# Side-chain swaps in a nanobody against an Erythrobacter DUF306 protein

Target, a DUF306 domain-containing protein (possibly one domain of it): MIGIAFLTLSAAAPPPFPSLAPSPTLEPEVENEIVVIGRQLRDWRGSWKLKDGAVVCKTRKSTGDKDIDAIGCDAMTSCMTPLVPEFVALEQMDLSRREMGNRLNAVLEQGNVGQCTFSRREEGIEALAAARRGDGS

Starting nanobody: QVQLQESGGGLVQAGGSLRLSCKASGITVESYHMTWYRQAPGKERELVALINVIDEIFTVDSVKGRFTISRDNVQNTVYLEMNNLKPEDTAVYYCNAKRFGRSVEYWGQGTQVTVSS

Predicted structure:
């Protein structure tokens, strides 16, 4: 369990600024940007294929923001790249279209691609929001 | 101060329904990975359902089709609609809010759900 911990400075630094008349913090701006990016990414659609031994992703329905579109494709490619050996093996088996589809789905399910893309997209949203609104490198 | 306040628990007969609420203050639920967990006596806490910042939903197999997670961004509240309740659903249900990038996590105090046979 990870709780909120205030870093207390033991080296006698001045006390943290009290919030009696608080200025807007970077966290509220980052929080708002996470919402904005999340709403836009909900509309993103992408596809993938194997080309020359690599997963290639293409945006099919853009959010209108190329950095947000990249979150979609980066999650897809990063989660599928470890499965490339299995994709290559299937490609070589001369399967019918139906058999290929069934086997690909099984590979994706065994590889937990859905859960992987869940996490990667959330991480990408948070990173982009921080880069656009935050200074917390 | 961040607070997650669960409500809506209680005693219900098998086959009945309950709707749990998790009202948040100090955070915007739409910007968090929101999860319902439950813990039965003597068992480990387990995930029940989640909704994330892009409205993706996951529900564990044991409750799929019976439980539905949702979020009301205006009320800043996450819900768990529980239908066709079974005695094995008896547990304390907890609301959880998490962000991955900063390892931030908040927990509610829980609400008891008791399903009698």
């Amino acid at each position: 369990m990870i709780g909120i911990a205030f870093l207390t400075l033991s080296a006698a630094a001045p006390p943290p600024f009290p919030s009696l008349a608080p200025s807007p913090t970077l966290e509220p701006e980052v929080e708002n940007e996470i919402v904005v990016i999340g709403r836009q990414l909900r509309d993103w659609r992408g596809s993938w294929k194997l080309k020359d031994g690599a997963v290639v992703c293409k945006t099919r329905k853009s959010t209108g923001d190329k950095d947000i579109d990249a979150i979609g494709c980066d999650a897809m490619t990063s989660c599928m790249t470890p499965l490339v050996p299995e994709f290559v093996a299937l490609e070589q088996m001369d399967l019918s279209r139906r058999e290929m589809g069934n086997r690909l789905n099984a590979v994706l399910e065994q590889g937990n691609v859905g859960q992987c893309t869940f996490s990667r997209r959330e991480e990408g949203i948070e990173a982009l929001a921080a880069a656009r609104r935050g200074d917390g490198s | 101060q961040v607070q997650l306040q669960e409500s809506g628990g209680g005693l219900v007969q098998a086959g009945g329904s309950l709707r749990l609420s998790c009202k948040a203050s100090g955070i915007t639920v739409e910007s968090y990975h929101m999860t319902w967990y439950r813990q039965a006596p003597g068992k480990e806490r387990e995930l029940v359902a989640l909704i994330n910042v892009i409205d993706e939903i996951f529900t564990v197999d044991s409750v799929k089709g019976r439980f539905t997670i949702s979020r009301d961004n205006v009320q800043n509240t996450v819900y768990l609609e529980m239908n066709n309740l079974k005695p094995e659903d008896t547990a304390v249900y907890y609301c959880n809010a998490k962000r991955f990038g900063r390892s931030v996590e908040y927990w509610g105090q829980g609400t008891q759900v008791t399903v009698s046979s």

The site spans two helical stretches of the target, E31 to R42 and Q115 to A127, beside a proline-rich loop. Numbering is sequential along each chain, not an antibody scheme. All structures and binding effects here are computed, not measured.

## H33->R and D55->G

In CDR1, H33 hydrogen-bonds to target E122; in CDR2, D55 forms a salt bridge with target R42. Swapping both enhances predicted binding, making this mutant the current lead. The pose shifts, and R33 pairs with E122 and hydrogen-bonds to target S119. That may outweigh the lost bridge to R42.

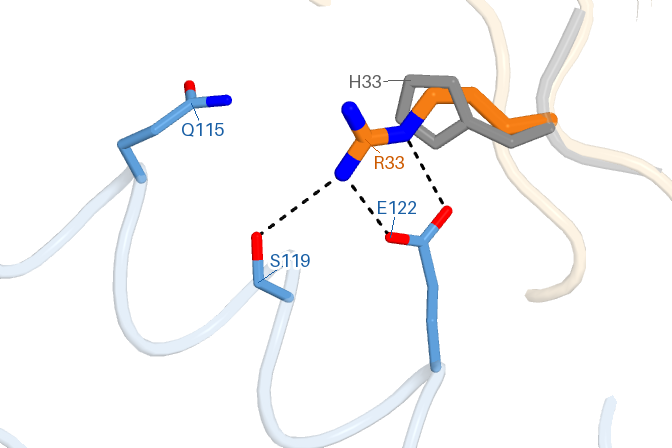
H33->R near target S119 and E122, old binder overlaid on the new pose, with the old side chain gray, the new orange and target residues blue. In every panel, a dashed line is a polar contact in that particular model; the text counts only contacts that most of the models share.

## Y32->F and V53->W

Y32 grazes target E31, while V53 sits against target I34 and I125. The pair appears strongly detrimental to predicted binding. No reliable pose emerges, so crowding by tryptophan is only a guess.

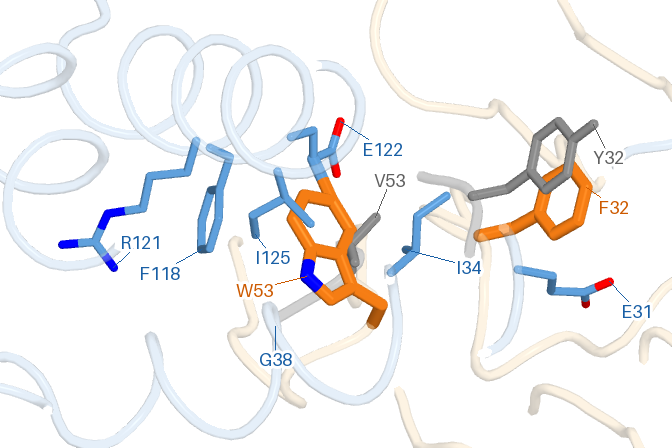
Y32->F and V53->W with target E31, I34 and I125.

## R33->H and I54->L

R33 holds target S119 and E122; I54 contacts target L41, R42, R121 and I125. This mutant is predicted to associate about as readily as the current lead, which stays. H33 still hydrogen-bonds to E122, and L54 adds a backbone hydrogen bond to R42, possibly offsetting the lost salt bridge.

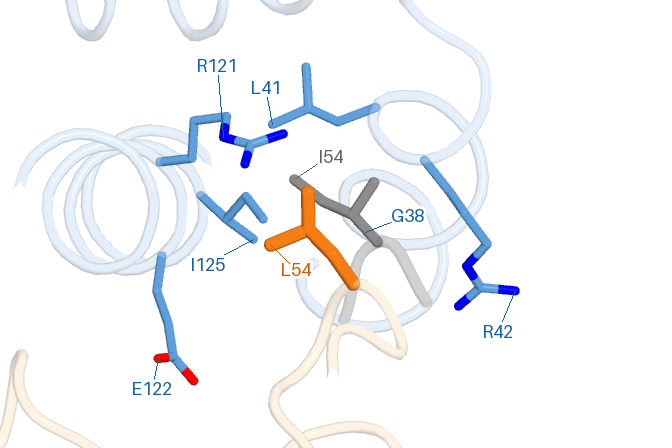
I54->L among target L41, R42, R121 and I125.

## E30->Q, R33->H and L50->M

E30 pairs with target R39, R33 with target E122, and L50 rests on target F118. Modelled binding is severely impaired. M50 keeps its contact, but both salt bridges disappear, as does binder T28's hold on target E31. Lost charge pairing is a plausible cause.

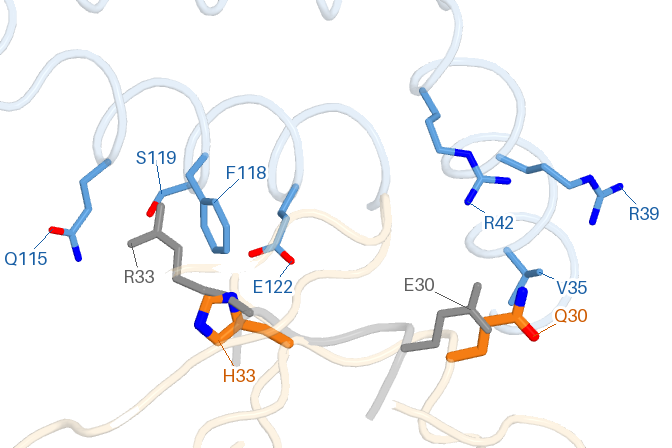
E30->Q and R33->H with target R39, R42 and E122.

## I54->L and G101->L

I54 lies against target L41, R42, R121 and I125, while CDR3's G101 has no steady partner. These swaps appear beneficial to predicted binding, and both carry forward. L54 and L101 make backbone hydrogen bonds to target R42 and E126, respectively, and L101 also leans on E126. The added CDR3 contact may help, though it is not tested alone.

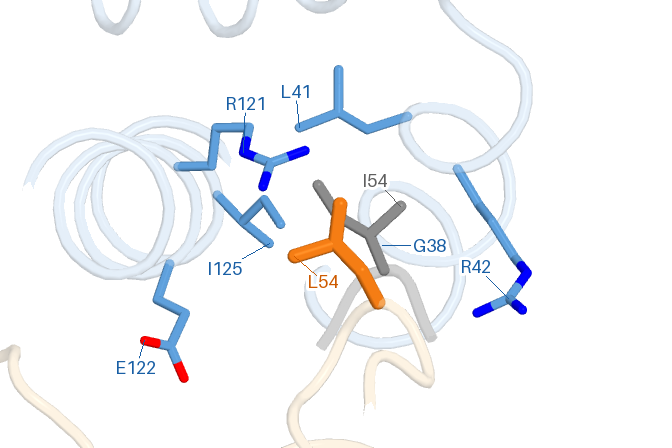
I54->L beside target L41, R42 and I125.

## L54->G and L101->W

L54 covers target L41 and I125; L101 holds target E126. The mutant is expected to bind less readily than the current lead. W101 reaches target E27, V30 and A130, but G54 hardly meets the target, and binder T28 and S31 lose their bonds to target E31. Extra CDR3 bulk apparently cannot cover those losses.

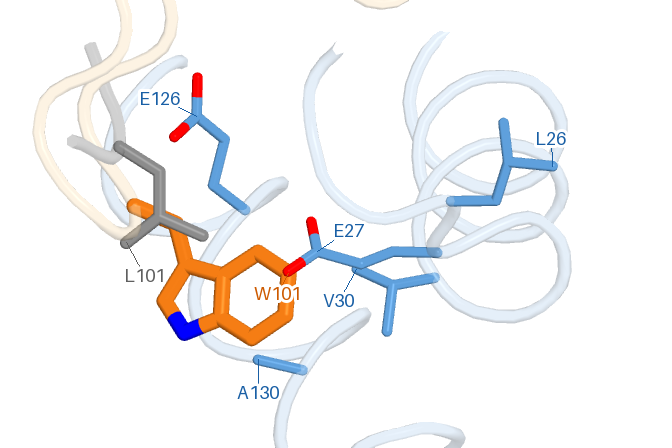
L101->W with target E27, V30, E126 and A130.

## N52->R and G55->E

N52 nestles against target F118 and E122, and G55 skims target R42. A large drop in predicted binding follows. R52 and E55 form salt bridges to E122 and R42, yet the pose shifts, costing binder L50 its F118 contact and L54 its backbone bond. The longer side chains may displace CDR2.

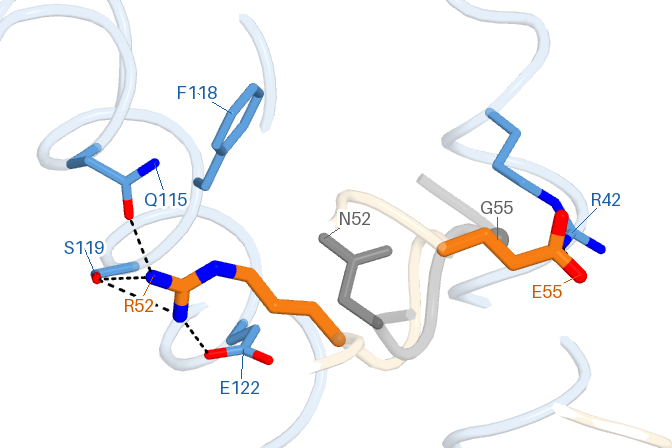
N52->R and G55->E with target R42, F118 and E122.

## S31->L, I57->G and L101->H

S31 hydrogen-bonds to target E31 and touches I34, I57 has no steady partner, and L101 holds target E126. The combination appears very damaging to predicted binding. Without a trustworthy pose, contacts cannot say why.

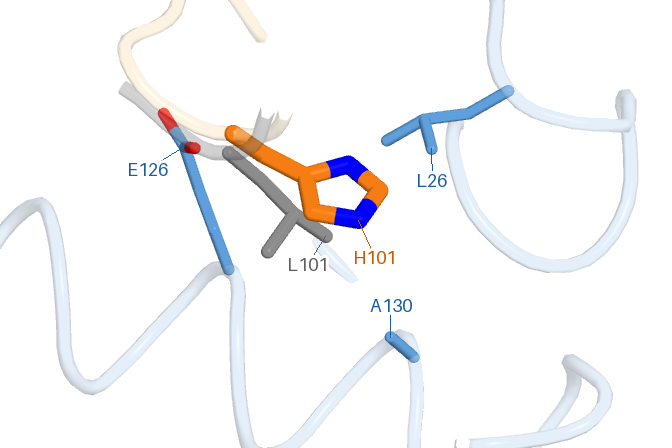
L101->H overlaid on the earlier design's pose, near target L26, E126 and A130.

## I27->K, N52->M and F58->Q

I27 brushes target E31, N52 meets target F118 and E122, and F58 lacks steady contact. The model has this mutant associating less readily. Q58 hydrogen-bonds to target Q115, but the pose shifts, and binder L50 and E56 lose target F118 and R121. Again, a longer residue at 52 may unsettle CDR2.

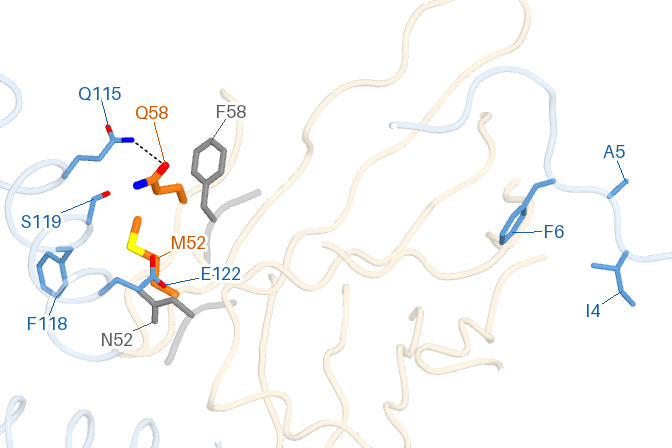
N52->M and F58->Q with target Q115, F118 and E122.

## I27->L and R102->Y

I27 only grazes target E31, and R102 has no lasting contact. Swapping them has essentially no net predicted effect, so neither is kept. Both replacements stay peripheral, which probably explains it.

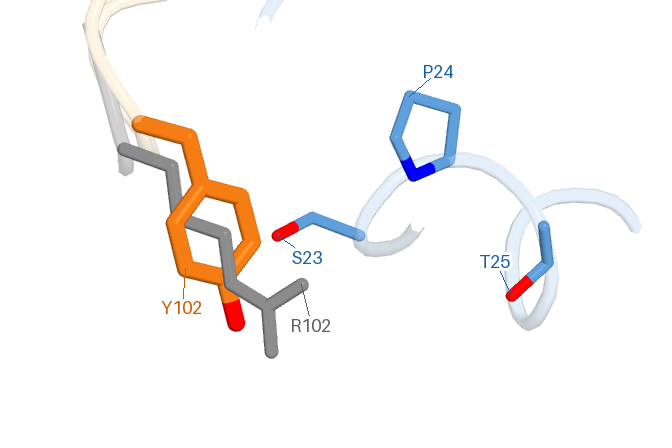
R102->Y with target S23, P24 and T25.

## S31->A and R102->G

S31 contacts target E31 and I34, while R102 remains unengaged. The swaps appear beneficial in the model and join the current lead. A31 sits against both target residues, and binder Y32 takes over hydrogen bonding to E31. G102 has no steady partner, so any contribution from it is likely indirect.

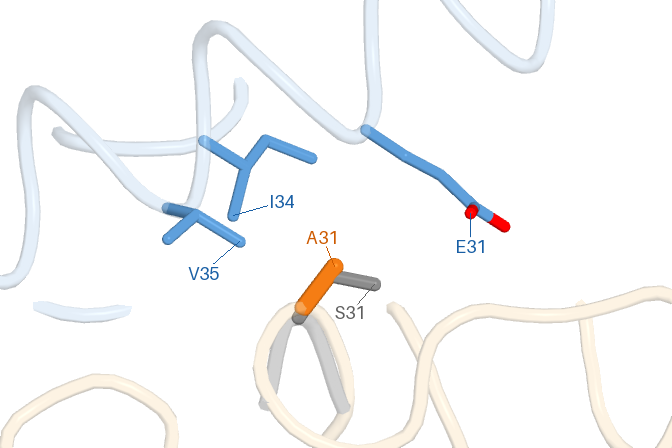
S31->A beside target E31, I34 and V35.

## G55->Q and L101->R

G55 skims target R42; L101 lies along target E126 and A127. Predicted association roughly matches the current lead, which stays. Q55 touches R42, though binder L54 loses its bond there. R101 keeps the backbone bond to E126 without forming a salt bridge, suggesting its charge adds little.

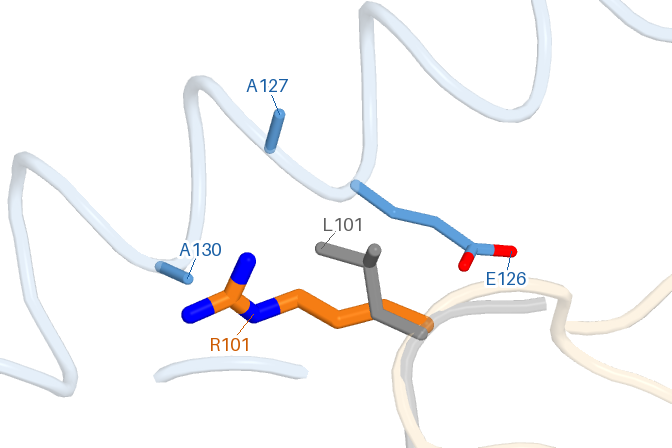
L101->R with target E126, A127 and A130.

## R99->L, F100->M and Y106->F

In CDR3, R99 pairs with target E27 and touches I34 and E126, F100 covers target E122, E123 and E126, and Y106 grazes target P22. Computed binding is enhanced, and all three swaps carry forward. L99 meets target L26, M100 retains the backbone bond to E126, and F106 settles on target S23 and T25. Binder S103 also bonds to S23 through its backbone. Closer engagement of the target loop probably outweighs the lost salt bridge.

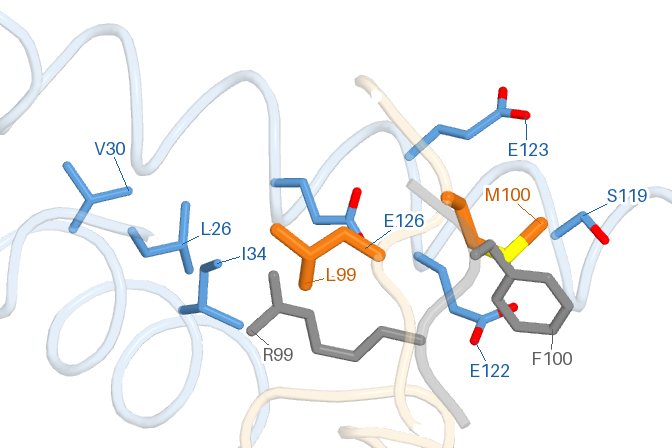
R99->L and F100->M with target L26, E122 and E126.

## Y32->I and F106->M

Y32 hydrogen-bonds to target E31; F106 spans target S23 and T25. This pair appears detrimental to predicted binding. I32 disengages, M106 retains only S23, and binder S103 and E105 lose their backbone bonds to S23. Either ring could matter.

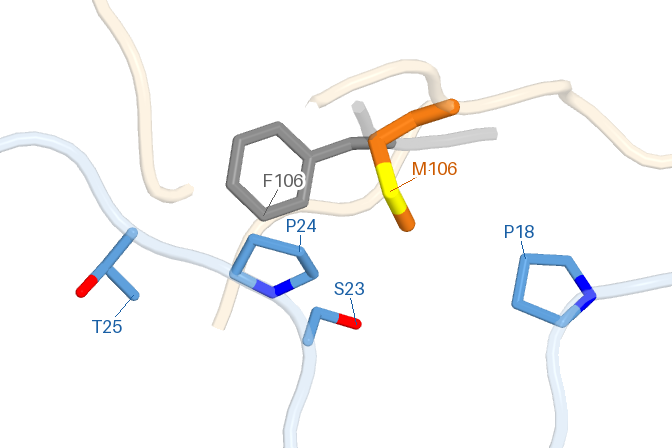
F106->M beside target S23, P24 and T25.

## R33->H, I57->M and M100->N

R33 engages target F118, S119 and E122, I57 brushes F118, and M100 contacts target E122 and E126. The mutant is predicted to bind less readily. H33 keeps only E122, without a salt bridge, M57 drifts free, and N100 keeps just its backbone bond to E126. Thinner coverage around E122 may be responsible.

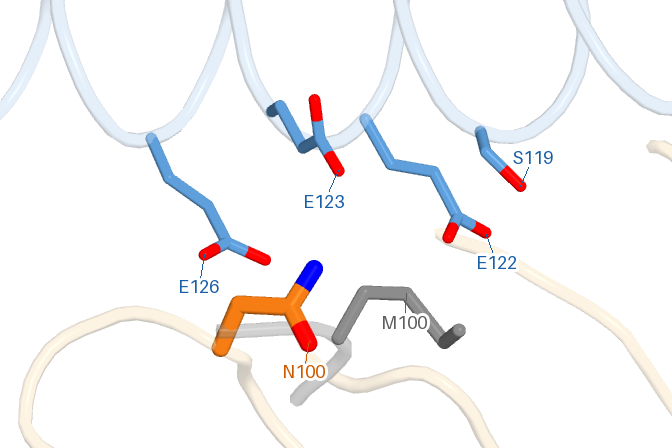
M100->N with target E122, E123 and E126.

## E30->R and L99->R

E30 pairs with target R39 and R42; L99 touches target L26 and E126. The predicted result is impaired binding. R30 forfeits those salt bridges, and R99 touches L26 without finding an acidic partner. Positive charge probably suits the arginine patch poorly.

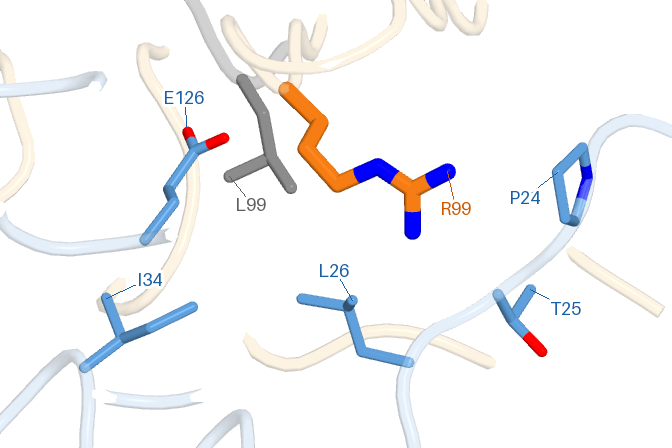
L99->R with target L26, I34 and E126.

## Y32->D and F58->L

Y32 lies against target E31 and hydrogen-bonds to it, while F58 grazes target Q115. These swaps appear strongly detrimental to modelled binding. L58 reaches target F118, but D32 puts a negative charge beside E31, making repulsion a likely contributor.

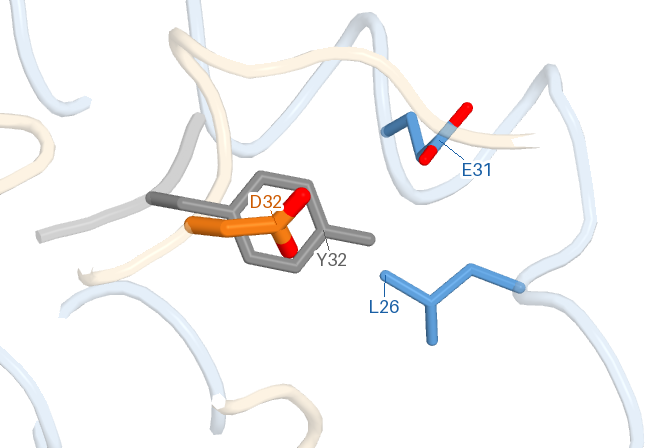
Y32->D near target L26 and E31.

## What this target wants from a binder

The best design overall: QVQLQESGGGLVQAGGSLRLSCKASGITVEAYRMTWYRQAPGKERELVALINVLGEIFTVDSVKGRFTISRDNVQNTVYLEMNNLKPEDTAVYYCNAKLMLGSVEFWGQGTQVTVSS

It carries S31->A, H33->R, I54->L, D55->G, R99->L, F100->M, G101->L, R102->G and Y106->F. Its interface is confidently modelled, and its predicted binding is far better than the starting nanobody's.

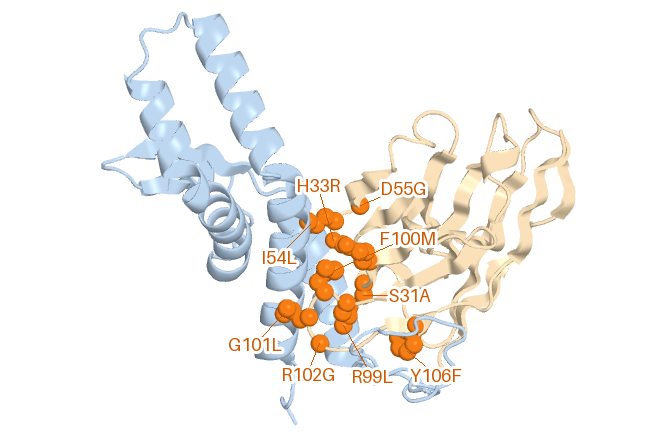
The final complex, target pale blue and binder pale orange, with side chains that differ from the start as orange spheres.

Because the swaps come in groups, single-position preferences are inferences. In CDR1, the predictions favor an acid at 30 facing target R39 and R42, a small residue at 31, and tyrosine at 32 to bond with target E31. Arginine at 33 pairs with target E122, although one histidine mutant holds level.

In CDR2, they favor compact residues at 52 and 53, and a branched hydrophobe at 54 against target L41 and I125. L50 and E56 cover target F118 and R121, while position 55 needs no charge.

In CDR3, they favor L99, M100 and L101 against target L26 and the helix around E126, with backbone bonds to E126, plus phenylalanine at 106 against the target loop.

The predictions argue against removing the acid at 30, placing one at 32, adding bulk at 52 or 53, and stripping 54 to glycine. They also warn against adding salt bridges at the expense of existing packing.